Side-chain edits in a nanobody modelled against an archaeal nucleotide pyrophosphohydrolase

The starting design was a nanobody (VHH) modelled with all three CDR loops against a helical surface of a nucleotide pyrophosphohydrolase, possibly a single domain of it, from a Candidatus Bathyarchaeota archaeon. The structures and effects described here are computational predictions, and none was tested by experiment.

Target sequence: MDLRIFQNMMKERYGEEDKRRGAYFLFVVLSAEVGELADALKKEKSKNIEEELADIVFCCTALANYFEIDLEKALLSKYVEQTKEQISRKWGEPVEEWKGQNQ

Starting nanobody: EVQLQASGGGLVQAGGSLRLSCAASGRTRKVYYMAWFRQAPGKEREFVTAIEIIHGGTSYTDSVKGRFTISRDNAKNTVYLEMNSLKPEDTAVYYCATANSPYLASVAAESEYNYWGQGTQVTVSS

Here is the predicted structure of the unmutated complex.
Amino acid sequence: MDLRIFQNMMKERYGEEDKRRGAYFLFVVLSAEVGELADALKKEKSKNIEEELADIVFCCTALANYFEIDLEKALLSKYVEQTKEQISRKWGEPVEEWKGQNQ
Amino acid sequence: EVQLQASGGGLVQAGGSLRLSCAASGRTRKVYYMAWFRQAPGKEREFVTAIEIIHGGTSYTDSVKGRFTISRDNAKNTVYLEMNSLKPEDTAVYYCATANSPYLASVAAESEYNYWGQGTQVTVSS
Repeated sequence: MDLRIFQNMMKERYGEEDKRRGAYFLFVVLSAEVGELADALKKEKSKNIEEELADIVFCCTALANYFEIDLEKALLSKYVEQTKEQISRKWGEPVEEWKGQNQ
Repeated sequence: EVQLQASGGGLVQAGGSLRLSCAASGRTRKVYYMAWFRQAPGKEREFVTAIEIIHGGTSYTDSVKGRFTISRDNAKNTVYLEMNSLKPEDTAVYYCATANSPYLASVAAESEYNYWGQGTQVTVSS
């Protein structure tokens, strides 16, 4: 199963409810699953880590559906179609360098 | 991993009022719904009311609408059931329950709820 197919299946199952409940609801659910992952890492329980990673990816697809974002396309554009050096540079570039127009 | 403590039950005359509380403790991060169910002697346990934790949306069984109000105090992880205009038919053990899924197929279905309190007795005399 590829990510785009999974995302579309989750849109069919949860998309209408997610639109009704809103982005704040979706953020709270994601935040809870990140907390569960932190607990699983602290306890070093591999089965729990696997489950919480799946829940986090699910929550990301729900937010992507809410904002009408093709998550697979975004990942390809950001991480596959750029070199390791390009990615590292973008991660390392401070936004503070732009505080004047000449930076 | 969630522990629920229900309290506030008692004996009251018909037309009277009671306030139940249910405090949740433990791993409450994934508590998305809290509900009250009740079980009268010789009857199956039935849904009374539920509250959605994030936005506060409520649901009530028809027989309690307008008489019962569910509310939540987020700071205390506690839900309350204000019971007014009580009738003998409201006599039951009241159980609070929590659901760990943010998505429920039916908010009234007992099987949707993962953790249950021990219950508190409400008796309404005529």

Residues are numbered sequentially along each chain, without an antibody numbering scheme. In CDR1, Arg27, Arg29 and Lys30 paired with an acidic patch formed by target Glu33, Glu36 and Asp39. In CDR2, Glu52 and His55 engaged target Arg21, and in CDR3, Pro102 and Tyr103 lay against target Phe25 and its neighbors. Each mutant was compared with the reference, the best design up to that point.

The first edit, Tyr32Arg, replaced a CDR1 ring that rested on target Val29. It was predicted to be beneficial and became the reference. Arg32 formed a salt bridge with target Glu33, and the nanobody shifted, with its Arg27 trading target Asp39 for target Glu51 and Glu52 and leaving the like-charged target Lys43. Better charge pairing probably explained the gain.

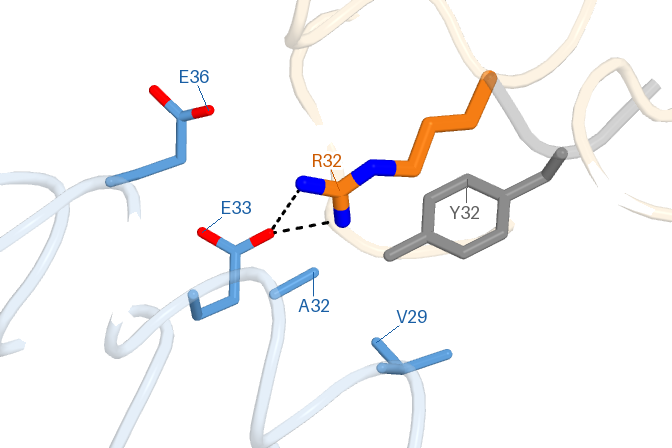
Tyr32Arg beside target Val29, Ala32, Glu33 and Glu36, with the old side chain gray, the new one orange and target residues blue. Throughout, dashed lines are the polar contacts of just the one model drawn; only those that persist from model to model count as bonds in the text.

Tyr103Leu altered the CDR3 residue that packed against target Tyr14, Arg21, Phe25, Leu26, Val29 and Phe58 and hydrogen-bonded to target Asp18. Predicted affinity fell sharply. Leucine kept the contacts with Phe25, Leu26, Val29 and Phe58 but lost the others, suggesting that hydrophobicity could not replace tyrosine's reach and hydroxyl.

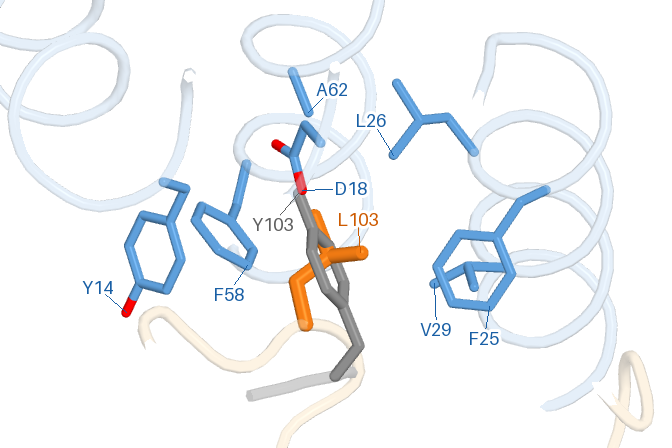
Tyr103Leu among target Tyr14, Asp18, Phe25, Leu26, Val29 and Phe58.

Pro102Thr changed the adjacent residue, which in the reference lay against target Glu33, Asp55, Phe58 and Cys59. The calculation strongly disfavored it and gave no reliable binding pose. Proline's ring may both fit this surface and hold the loop in shape.

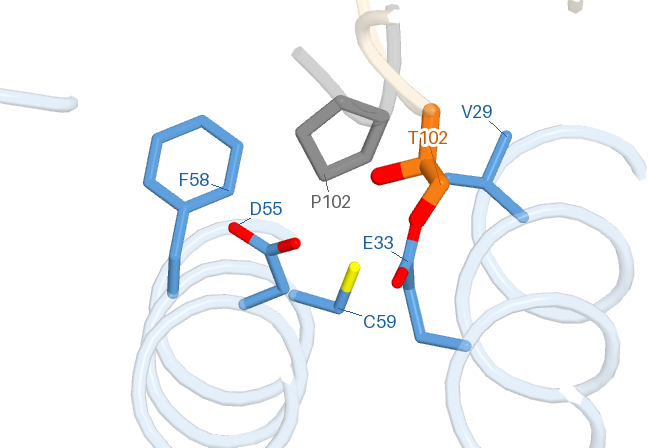
Pro102Thr near target Glu33, Asp55, Phe58 and Cys59.

Ala105Asp placed a charge where a CDR3 alanine touched target Arg13 and Tyr14 and hydrogen-bonded through its backbone to target Arg21. The result was a large predicted loss. Despite the nearby arginines, the mutant could not be placed with confidence, perhaps because the site had little room beyond a methyl group.

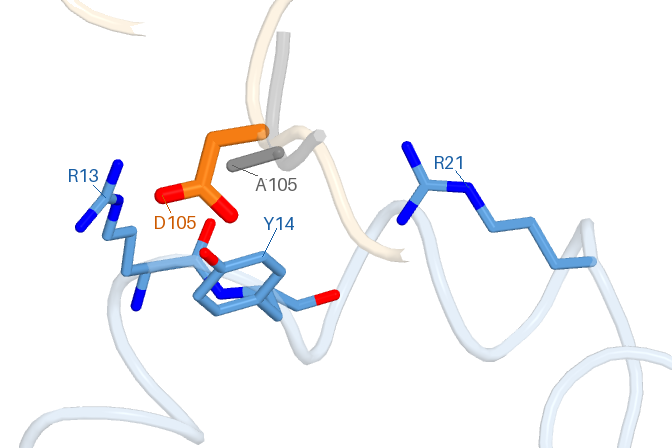
Ala105Asp laid onto the reference pose, with target Arg13, Tyr14 and Arg21.

Arg32Ser shortened the side chain that paired with target Glu33. This mutant underperformed badly in silico. Serine made no lasting contact, and the pose moved, returning nanobody Arg27 to target Asp39 and Lys43. The Arg32 salt bridge thus appeared to help hold CDR1 in its newer position.

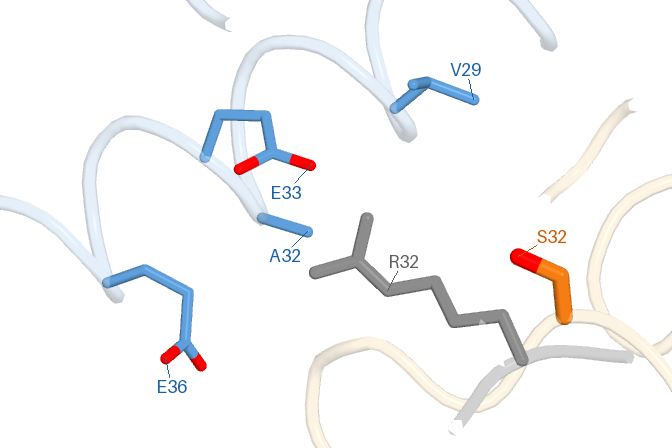
Arg32Ser near target Val29, Ala32, Glu33 and Glu36.

Ala105Leu put a bulkier hydrophobic group in place of the methyl against target Arg13 and Tyr14. It was predicted to be strongly deleterious, and no dependable pose emerged. With charged and nonpolar replacements faring alike, size was the likelier constraint.

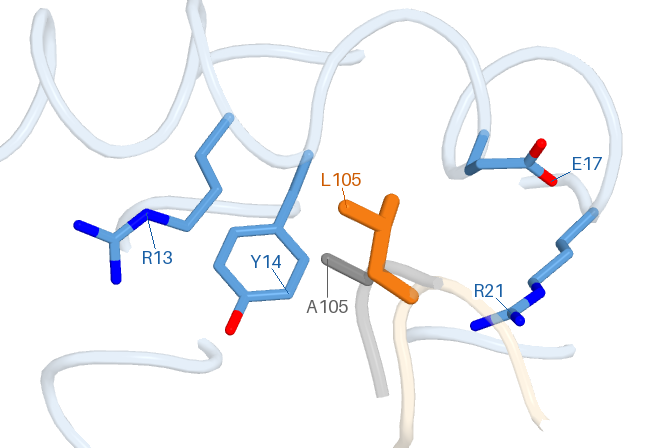
Ala105Leu beside target Arg13, Tyr14, Glu17 and Arg21.

Tyr103Val exchanged the ring spanning target Tyr14 to Phe58 for a short, branched side chain. Predicted affinity dropped steeply, and the placement became uncertain. Valine was presumably too small to fill the site.

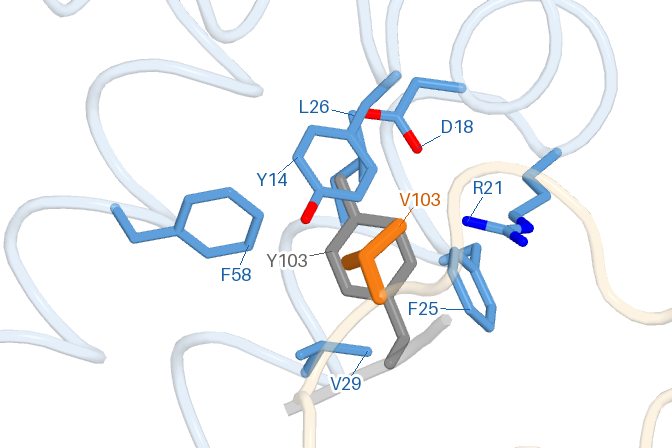
Tyr103Val with target Tyr14, Asp18, Arg21, Phe25 and Phe58.

Tyr103Asn substituted an amide for the same tyrosine, the hydrogen-bond partner of target Asp18. The mutant was heavily disfavored by the calculation and lacked a credible pose. Asparagine can donate hydrogen bonds, but was probably too short and polar for the hydrophobic surroundings.

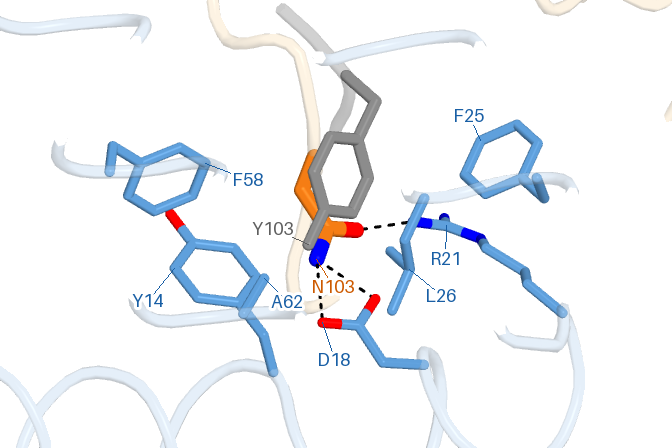
Tyr103Asn with target Asp18, Phe25, Leu26 and Phe58.

Arg32Phe introduced an aromatic ring in place of the partner of target Glu33. A predicted loss followed, smaller than with serine. Phenylalanine rested on target Val29, as the original tyrosine had, and the pose shifted, breaking the salt bridges from nanobody Arg27 to target Glu51 and Glu52. Packing seemed to compensate only partly for the missing charge.

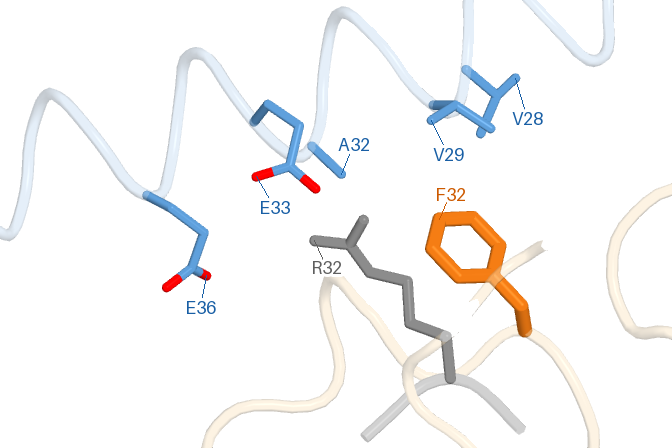
Arg32Phe beside target Val28, Val29, Ala32, Glu33 and Glu36.

Lys30Ala truncated a CDR1 lysine that formed salt bridges with target Glu33, Glu52 and Asp55. It underperformed in silico. Alanine made no steady contact, although nanobody Arg29 picked up target Glu52 and nanobody Arg32 reached target Asp55. These substitute pairings may have softened the loss.

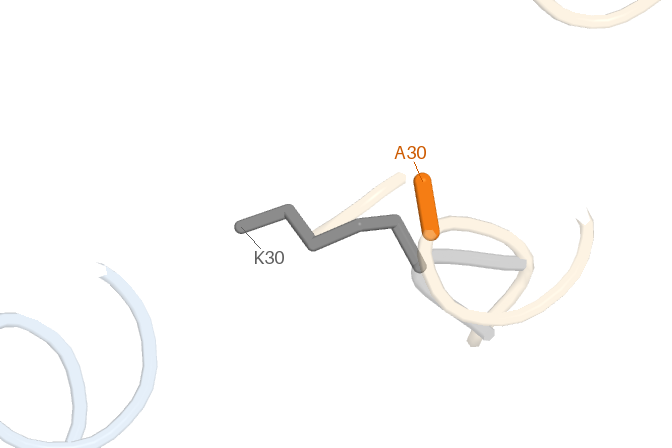
Lys30Ala, with the earlier nanobody laid onto the new pose and no target residue close enough to draw.

Arg29Thr + Ser101Ala + Val107Ile changed a CDR1 arginine paired with target Glu36 and two CDR3 residues without stable target contacts. The calculation favored the combination, which was carried forward as the reference. Thr29 hydrogen-bonded to target Glu36, while Ala101 and Ile107 also lacked steady contacts. A salt bridge at position 29 therefore seemed dispensable, but no single edit could be credited.

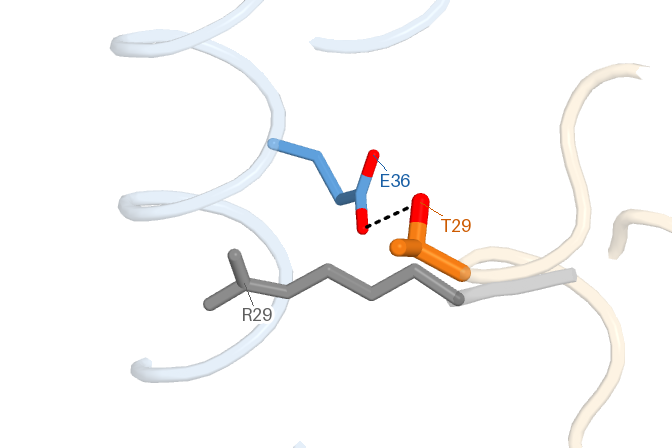
Arg29Thr beside target Glu36.

Arg32Lys + Asn100Ser + Tyr103Ser altered the partner of target Glu33, a residue grazing target Asp55, and the tyrosine bonded to target Asp18. The set was predicted to be highly deleterious and yielded no trustworthy pose. Earlier mutants made the loss of Tyr103 a plausible cause, though the edits were not separated.

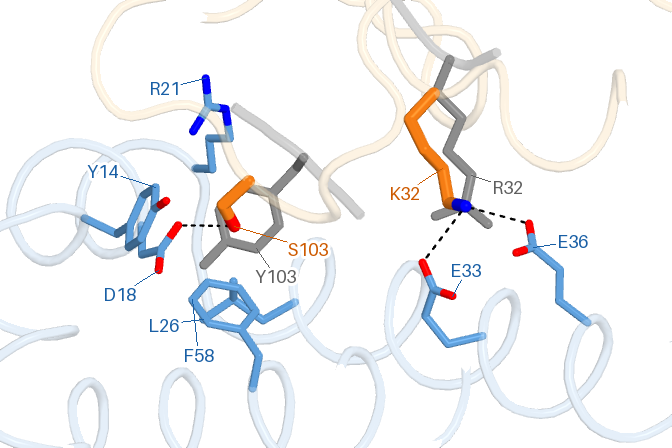
Tyr103Ser and Arg32Lys with target Tyr14, Asp18, Glu33, Glu36 and Phe58.

His55Gly removed a CDR2 side chain that no longer made steady contact with the target. Predicted affinity rose, and this mutant became the reference. Glycine made no contact either, but nanobody Glu52 gained a salt bridge with target Arg21, while Tyr103 and Leu104 of the nanobody lost their contacts with that arginine. The effect seemed indirect, possibly arising from a more flexible CDR2.

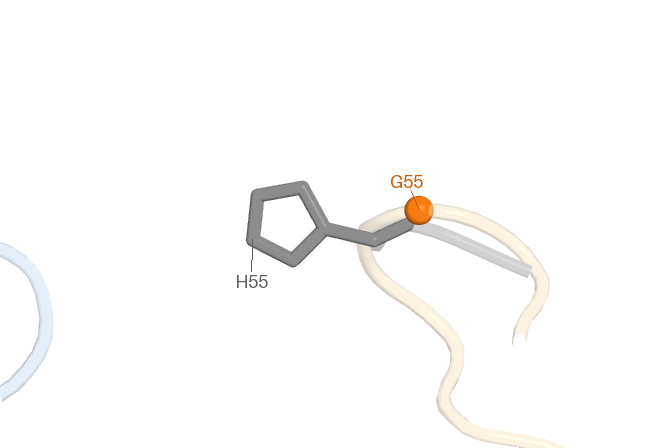
His55Gly, with no target residue close enough to draw.

Pro102Glu + Tyr103Phe + Leu104Ser changed the proline against target Asp55 and Phe58, the tyrosine bonded to target Asp18, and a leucine brushing target Tyr14 and Glu17. The predicted loss was large, with no reliable pose. Placing glutamate beside target Glu33 and Asp55 may have been costly, as may removing the tyrosine hydroxyl, but their shares were unresolved.

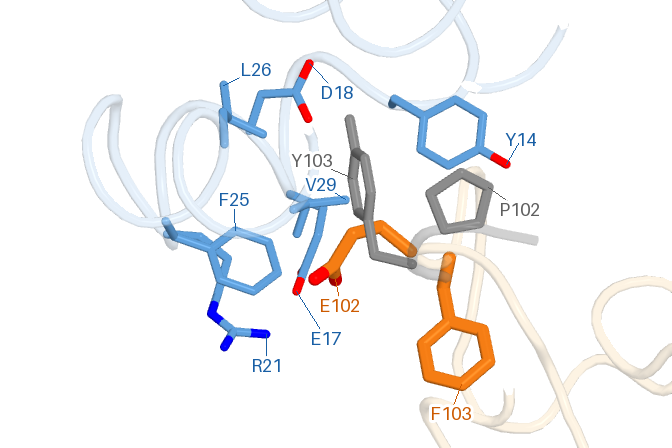
Tyr103Phe and Pro102Glu laid onto the reference pose, with target Tyr14, Glu17, Asp18, Arg21 and Phe25.

Leu104Arg changed only the leucine that skimmed target Tyr14 and Glu17. It was strongly disfavored by the calculation. Arginine touched the same residues just as lightly, and the contacts did not explain the result.

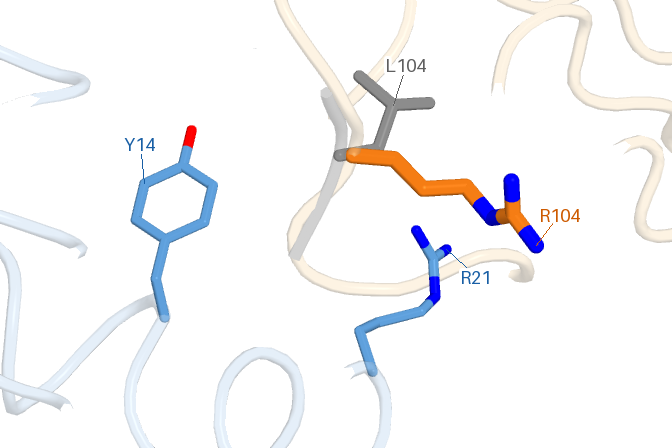
Leu104Arg near target Tyr14 and Arg21.

Thr29Arg + Arg32Phe + Glu112Asp altered the partners of target Glu36, Glu33 and Arg13, respectively. Predicted affinity fell. Arg29 paired with target Glu36 and Asp39, Phe32 rested on target Val29, and Asp112 lost the link to target Arg13. The pose shifted and nanobody Arg27 left target Glu51 and Glu52, as with Arg32Phe alone, suggesting that this edit contributed.

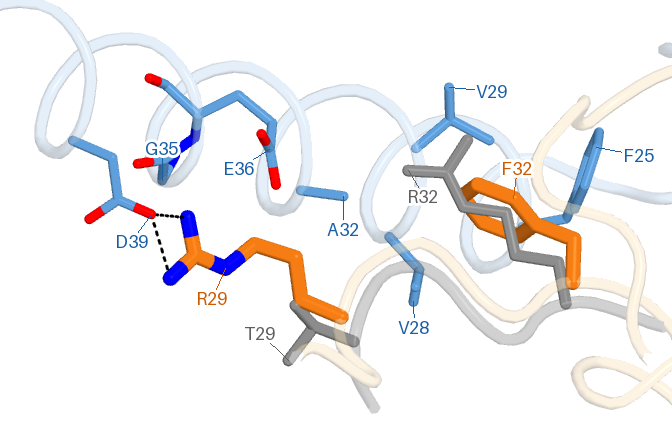
Thr29Arg and Arg32Phe, with the earlier nanobody laid onto the new pose, near target Val29, Ala32, Gly35, Glu36 and Asp39.

The best design overall carried Arg29Thr + Tyr32Arg + His55Gly + Ser101Ala + Val107Ile. It far outperformed the starting design in silico, and its interface was predicted with confidence.

Final nanobody: EVQLQASGGGLVQAGGSLRLSCAASGRTTKVRYMAWFRQAPGKEREFVTAIEIIGGGTSYTDSVKGRFTISRDNAKNTVYLEMNSLKPEDTAVYYCATANAPYLASIAAESEYNYWGQGTQVTVSS

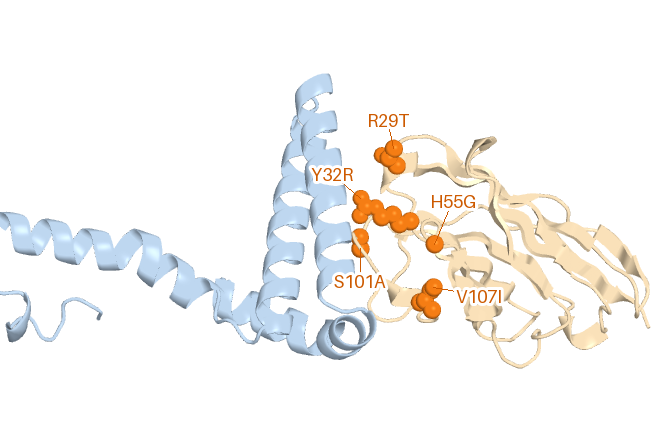
The final complex, with the target pale blue, the nanobody pale orange and side chains differing from the start as orange spheres.

The predictions favored a binder that meets this target's acidic patch with positive charge and its hydrophobic patch with a closely fitted CDR3. In CDR1, that meant Arg32 against target Glu33, Lys30 among target Glu33, Glu52 and Asp55, and Arg27 against target Glu36, Glu51 and Glu52, with a neutral hydrogen-bonding residue sufficing at position 29. In CDR3, it meant a rigid proline at 102, a tyrosine at 103 that covers target Phe25, Leu26, Val29 and Phe58 while reaching Asp18, and a small residue at 105. Nanobody Glu52 and Glu112 paired with target Arg21 and Arg13 at the edges, and glycine was preferred to histidine at 55. The calculations argued against removing the charge at 30 or 32, replacing Pro102, shrinking Tyr103, enlarging Ala105 or placing arginine at 104.